User: The target is a MerR family regulatory protein from Actinomycetes, possibly just one domain of it: MGQPDDMLDDENYPAYTMGRAAEIVGCSQDFLRRLGEAKLIDPHRSAGGHRRYSRYQLRLAARAHRMCEQGTDMAAACRIIILEDQLEEALRHNQSDPTH

The starting binder is a nanobody: QVQLVESGGGLAKPGGSLRLSCVATGTVEGILIMGWYRQAPGKDRELVAEISGRGKTDYADSVKGRFTISRDDAKNAVYLQMSDLKSEDTAVYYCNIDLVRRRFLLGEKNDYWGQGTRVTVSS

Where does it sit?

Reply: On a mostly helical surface. The target offers nonpolar spots at Tyr16, Ile24 and Ala62, basic Arg20, Arg55, Arg59, Arg63 and Arg66, and a helix carrying Glu84, Leu87, Glu88 and Leu91. All structures here, and all verdicts on whether binding rises, falls or holds, are computed rather than measured. Numbering runs sequentially along each chain, not by an antibody scheme. Each candidate is compared with the template, the best design so far.

User: What does Leu105Ser + Leu106Pro do in CDR3? Leu105 has no stable partner, while Leu106 lies against target Glu88 and Leu91.

Reply: The pair is predicted to be advantageous and becomes the template. Ser105 also lacks a stable partner, and Pro106 keeps Leu91. Proline may stiffen the loop and serine may suit an exposed spot, but their effects can't be separated.

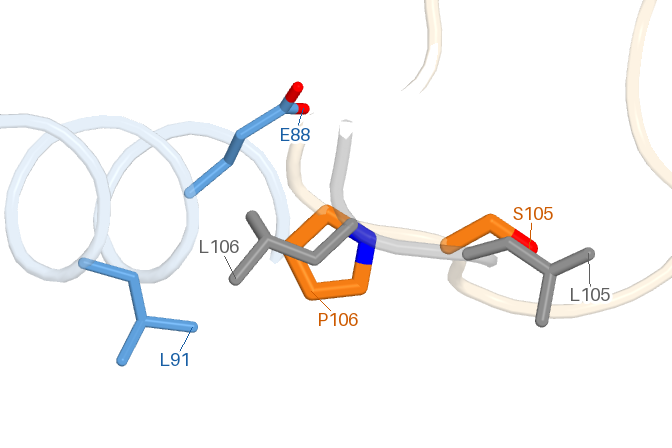
Leu105Ser + Leu106Pro near target Glu88 and Leu91, with old side chains gray, new ones orange and target residues blue. Only one of the repeated predictions is pictured each time, with dashes for its possible hydrogen bonds; the description keeps to bonds found in a majority of the models.

User: And Asp58Ala in CDR2, where the aspartate only grazes target Arg20?

Reply: It is predicted to be tolerated, and the template stays. Alanine grazes Arg20 too, so the acid seems to contribute little here, though binder Trp113 loses touch with target Leu8.

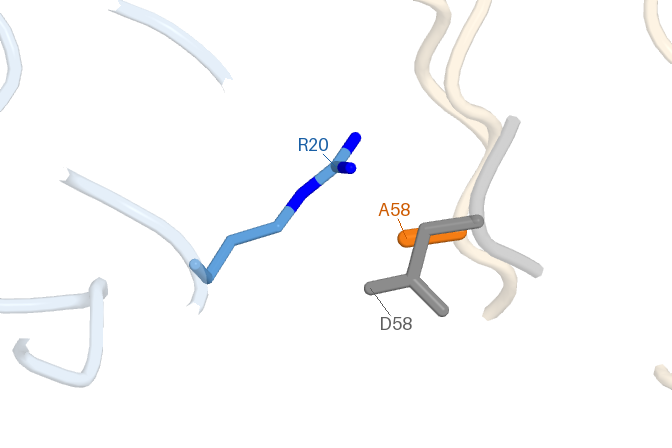
Asp58Ala beside target Arg20.

User: Binder Arg102 sits close to another positive charge, target Arg66. What about Arg102Tyr?

Reply: Computed binding goes up, and the mutation is carried forward. Tyrosine packs against target Ala62, Arg63 and Arg66. It probably both relieves repulsion and gives the arginines a broad ring to lie against.

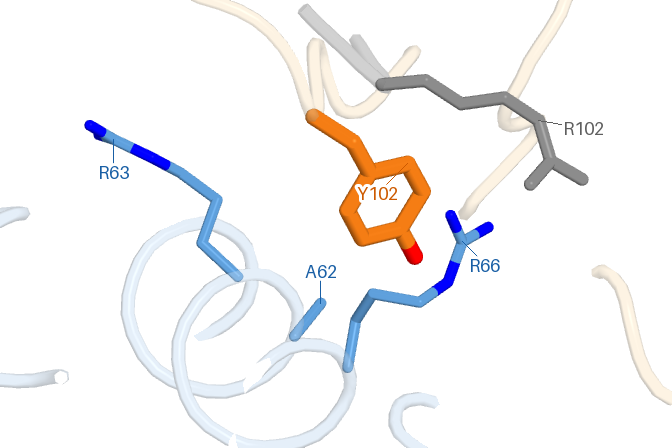
Arg102Tyr with target Ala62, Arg63 and Arg66.

User: How about Ile33Val + Ser52Arg? Ile33 in CDR1 touches target Tyr16, Ile24 and Arg55. Ser52 in CDR2 touches target Ile24 and hydrogen-bonds to Glu23.

Reply: This ranks far lower, and no reliable binding pose emerges. Arginine may be too large for the serine's space, or valine may cover too little surface. Either could be responsible.

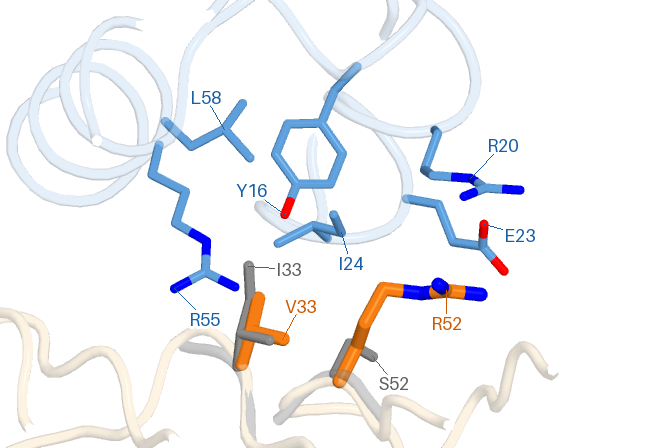
Ile33Val + Ser52Arg near target Tyr16, Glu23, Ile24 and Arg55.

User: Asp98 in CDR3 forms salt bridges with target Arg55 and Arg59, and Ser105 just brushes Glu88. Does Asp98Ala + Ser105His help?

Reply: It is expected to hurt. Ala98 still touches Arg55 but cannot form the bridges, while His105 stays peripheral. Lost charge pairing is the likelier cause, although neither mutation appears alone.

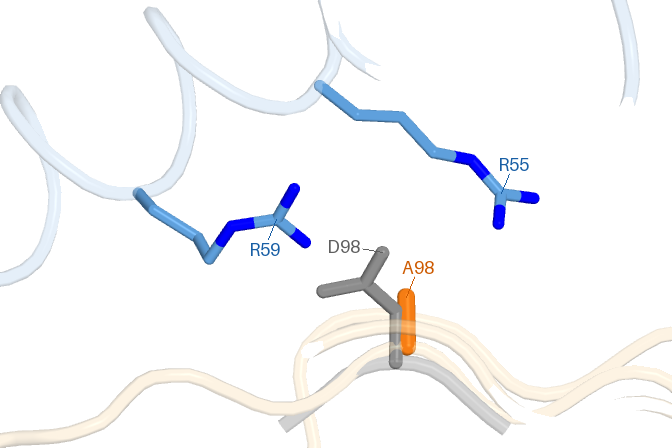
Asp98Ala with target Arg55 and Arg59.

User: What happens with Phe104Glu? The ring rests on target Glu84, Leu87, Glu88 and Leu91.

Reply: Computed binding goes down sharply. Glutamate finds no lasting contact, and binder Gly107 loses its backbone hydrogen bond to Glu88. The acid is probably repelled by this helix's glutamates, and it makes a poor cover for the leucines.

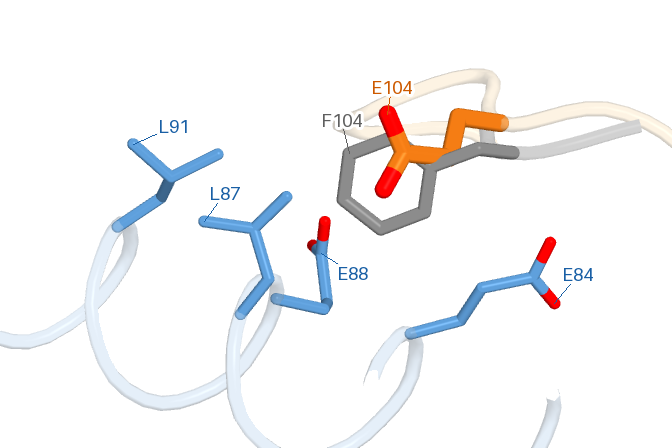
Phe104Glu facing target Glu84, Leu87, Glu88 and Leu91.

User: And Arg54His + Arg101Ser? Arg54 lies against target Gly26, and Arg101 hardly reaches target Arg63.

Reply: The candidate ranks about level, so the template stands. His54 keeps Gly26 and hydrogen-bonds to the backbone of target Ile24, while Ser101 remains marginal. Binder Ser52 loses its bond to Glu23, so small gains and losses may cancel.

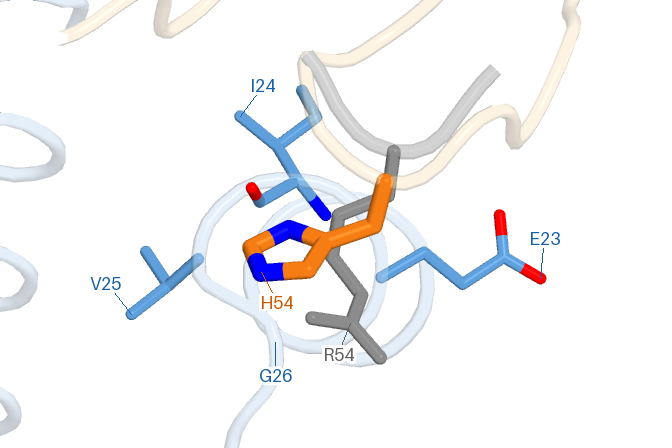
Arg54His near target Ile24, Val25 and Gly26.

User: What about Glu50Asp + Arg101Lys? Glu50 in CDR2 packs against and hydrogen-bonds to target Tyr16, and forms a salt bridge with Arg20. Arg101 again just skims Arg63.

Reply: This ranks higher and becomes the template. Asp50 gives up Tyr16 but keeps the Arg20 bridge, Lys101 pairs with target Glu88, and binder Val100 gains contact with Arg63. The new charge pair may help, but the gain can't be assigned to either mutation.

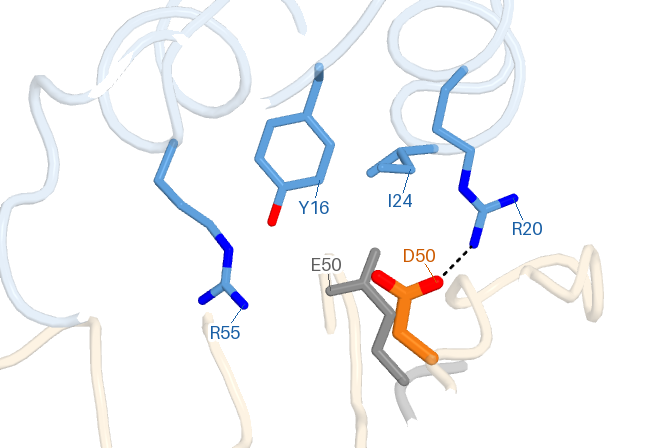
Glu50Asp with target Tyr16, Arg20, Ile24 and Arg55.

User: Asp58 now packs against target Arg20. How does Asp58Ala fare on this template?

Reply: Here it is predicted to be damaging. Alanine still touches Arg20, but binder Tyr37, Arg45 and Asn96 lose their respective contacts with target Leu8, Asp9 and Arg55. Negative charge near Arg20 may matter more beside the shorter Asp50. A mutation tolerated on one template need not be tolerated on another.

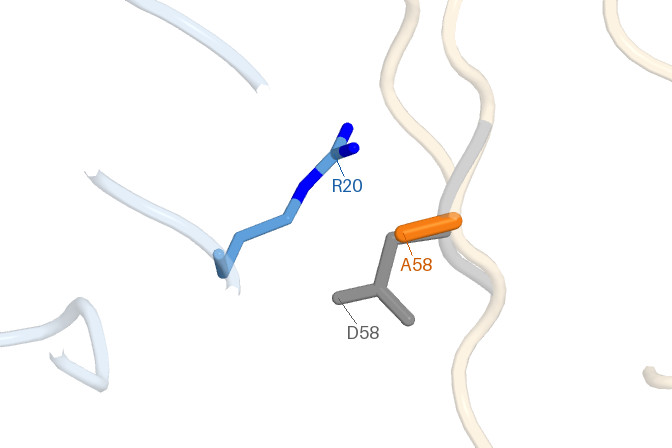
Asp58Ala and target Arg20.

User: Consider Asp50Tyr + Pro106Leu. Asp50 pairs with target Arg20, and Pro106 now rests on Glu88 and Leu91.

Reply: Predicted binding falls steeply. Tyr50 trades the salt bridge for packing on target Tyr16 and Ile24, and Leu106 keeps only Glu88. Binder Tyr37 and Asn96 lose their hydrogen bonds to Arg55. Disrupted polar contacts may be the cause, but this pair alone can't show which mutation matters.

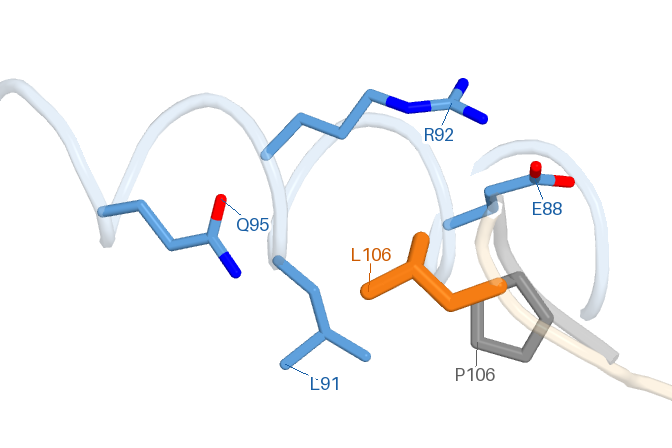
Pro106Leu near target Glu88 and Leu91.

User: Leu32 in CDR1 leans on target Ile24. What does Leu32Ala do?

Reply: It is expected to hurt badly, and the nanobody has no dependable modelled pose. Leucine probably supplies a hydrophobic anchor that a methyl group is too small to replace.

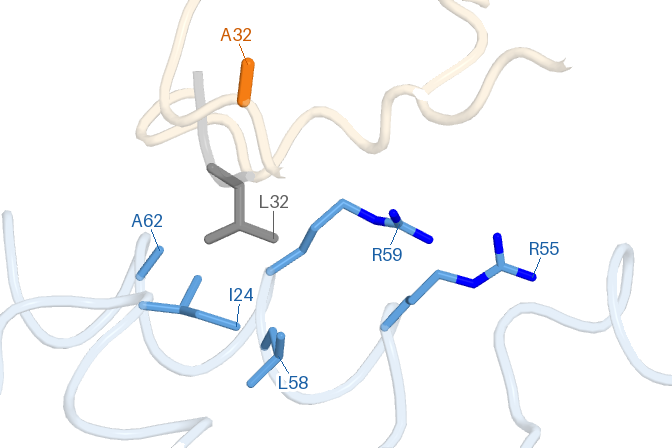
Leu32Ala near target Ile24, Leu58, Arg59 and Ala62.

User: And Leu32Glu + Thr57Trp? Leu32 has that same Ile24 contact, while Thr57 is at the fringe of target Arg20.

Reply: This also ranks far lower, with no trustworthy pose. A charge against Ile24 would fit poorly if the spot needs a nonpolar partner, though the bulky tryptophan may contribute.

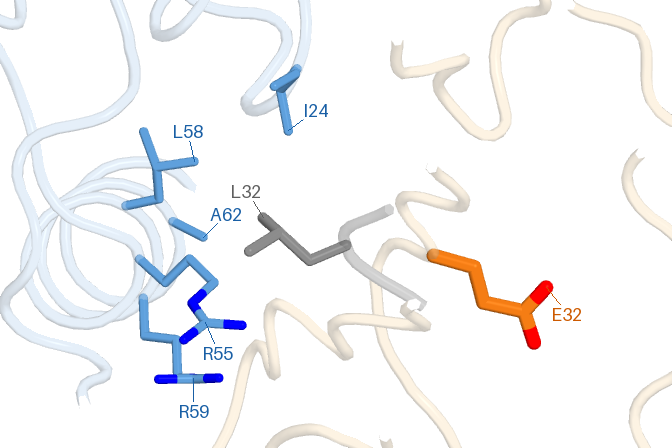
Leu32Glu near target Ile24, Leu58, Arg59 and Ala62.

User: What about Ile33Leu, where isoleucine currently touches target Ile24 and Arg55?

Reply: Computed binding holds steady, and the mutation is not adopted. Leucine keeps both contacts and reaches target Tyr16. A nonpolar side chain of the same size seems to serve equally well.

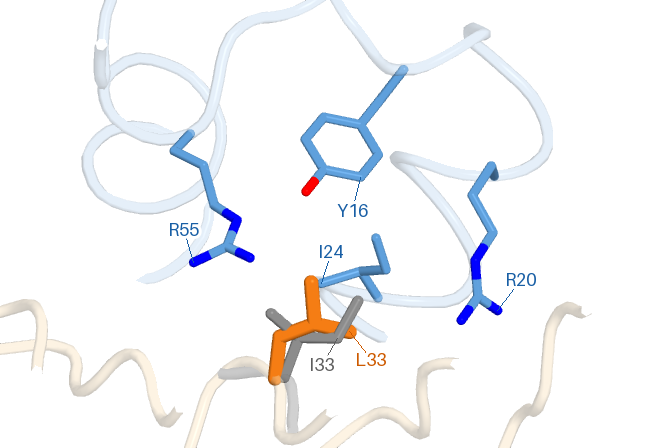
Ile33Leu among target Tyr16, Arg20, Ile24 and Arg55.

User: How does Lys101Arg + Phe104Arg do? Lys101 pairs with target Glu88, and Phe104 covers Glu84, Leu87, Glu88 and Leu91.

Reply: It is predicted to be tolerated, leaving the template unchanged. Arg101 has no stable partner, but Arg104 forms salt bridges with target Asp85 and Glu88. These may offset the lost leucine packing and its closeness to target Arg63 and Arg92.

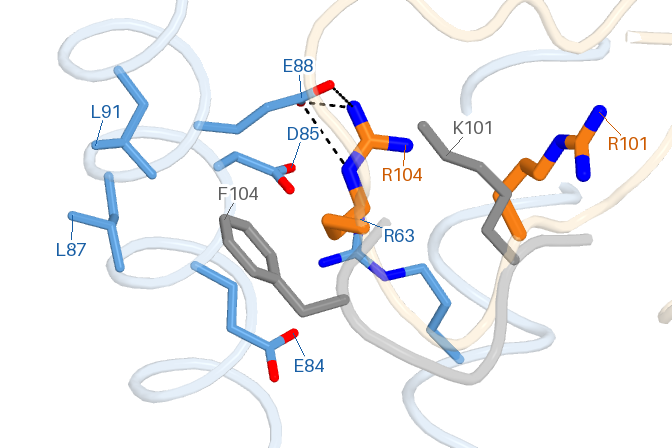
Lys101Arg + Phe104Arg near target Arg63, Asp85, Glu88 and Leu91.

User: And Tyr102Asp + Phe104Val? Tyr102 lies on target Ala62, Arg63 and Arg66, and Phe104 on the helix from Glu84 to Leu91.

Reply: The pair is predicted to be very damaging. Asp102 forms a salt bridge with Arg66, Val104 touches only Glu88, and binder Lys101 and Gly107 lose their bonds to Glu88. The new bridge apparently can't make up for removing both rings, whose separate shares are unknown.

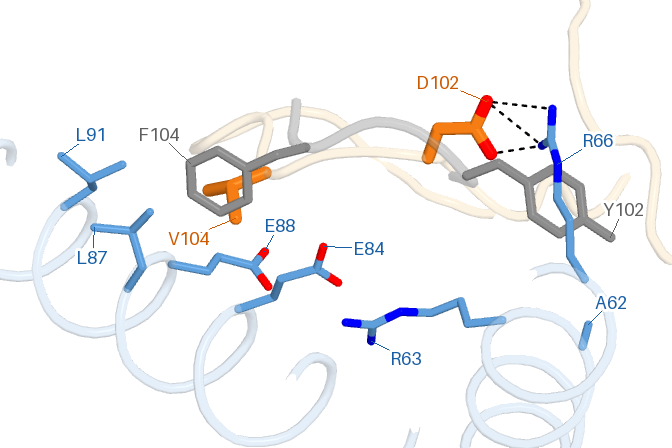
Tyr102Asp + Phe104Val near target Ala62, Arg63, Arg66, Leu87, Glu88 and Leu91.

User: What about Asp50Tyr by itself, replacing the acid paired with target Arg20?

Reply: It ranks far lower, so it is enough for a large drop without Pro106Leu. Tyrosine again packs on target Tyr16 and Ile24, while binder Tyr37 and Lys56 lose hydrogen bonds to Arg55 and Arg20. Binder Asp58 picks up a bridge to Arg20, so the ring's bulk may matter as well as the missing charge.

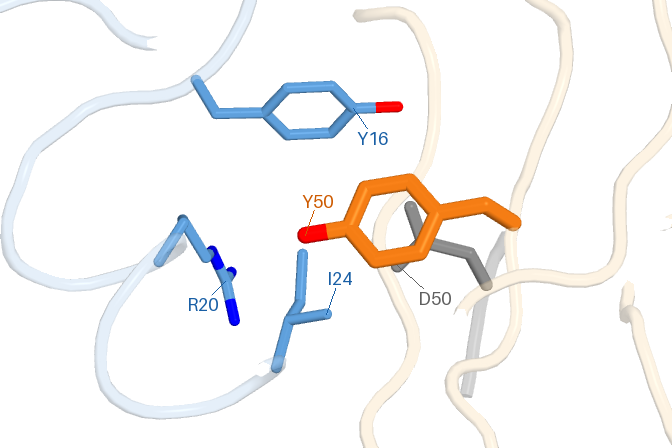
Asp50Tyr with target Tyr16, Arg20 and Ile24.

User: How about Ile33Leu + Val100Ala? Ile33 touches target Ile24 and Arg55, and Val100 touches Arg59, Ala62 and Arg63.

Reply: Computed binding goes down. Leu33 exchanges Arg55 for Tyr16. Ala100 keeps Arg59 and gains a backbone hydrogen bond to Arg66, but leaves Ala62 and Arg63. Since Ile33Leu alone is neutral, reduced packing at position 100 is the likely cause.

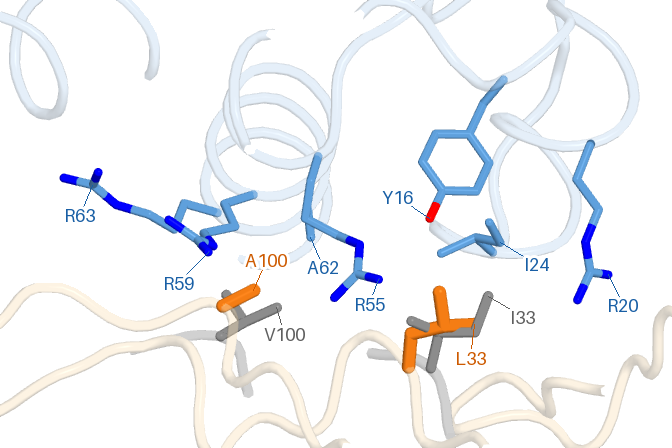
Ile33Leu + Val100Ala near target Tyr16, Ile24, Arg55, Arg59, Ala62 and Arg63.

User: And Ile33Leu + Tyr102Leu, with Ile33 on target Ile24 and Arg55, and Tyr102 on Ala62, Arg63 and Arg66?

Reply: This is expected to hurt. Leu33 shifts as before, and Leu102 reaches only Arg66. With Ile33Leu neutral alone, the drop suggests that tyrosine's broad surface matters beyond merely removing the original positive charge.

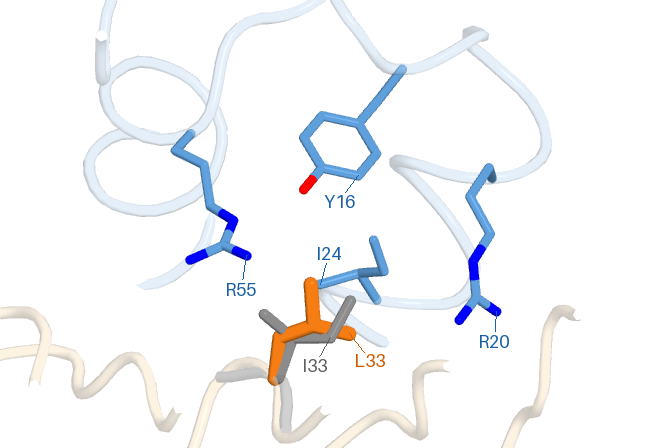
Ile33Leu near target Tyr16, Arg20, Ile24 and Arg55.

User: Which design comes out best?

Reply: The one carrying Glu50Asp + Arg101Lys + Arg102Tyr + Leu105Ser + Leu106Pro. It ranks far higher than the start, and its interface is predicted with confidence.

Its sequence is: QVQLVESGGGLAKPGGSLRLSCVATGTVEGILIMGWYRQAPGKDRELVADISGRGKTDYADSVKGRFTISRDDAKNAVYLQMSDLKSEDTAVYYCNIDLVKYRFSPGEKNDYWGQGTRVTVSS

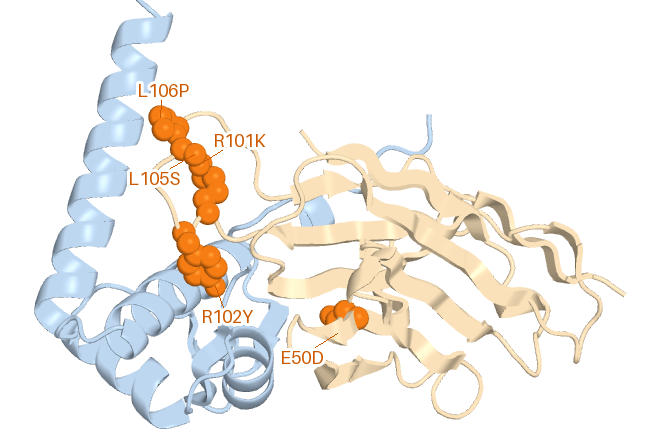
The whole final complex, with the target pale blue, the binder pale orange and side chains that differ from the start as orange spheres.

User: So what does this target want from a binder?

Reply: The predictions favor nonpolar side chains against target Ile24: leucine at binder position 32, and isoleucine or leucine at 33. They favor acids facing the target's arginines, with Asp50 and Asp58 at Arg20, and probably Asp98 at Arg55 and Arg59. Around target Ala62, Arg63 and Arg66, they prefer the packing of Val100 and Tyr102.

On the helix around target Glu88, they favor phenylalanine at binder position 104, with arginine tolerated alongside Lys101Arg. Lys101, Ser105 and Pro106 belong to the best design, though each arrives as part of a pair.

They argue against shrinking binder positions 32 or 100, putting tyrosine at 50 or an acid at 104, and placing arginine at 102 beside target Arg66. Extra bulk at 52 and a charge at 32 are also suspect, though seen only in combination with other mutations.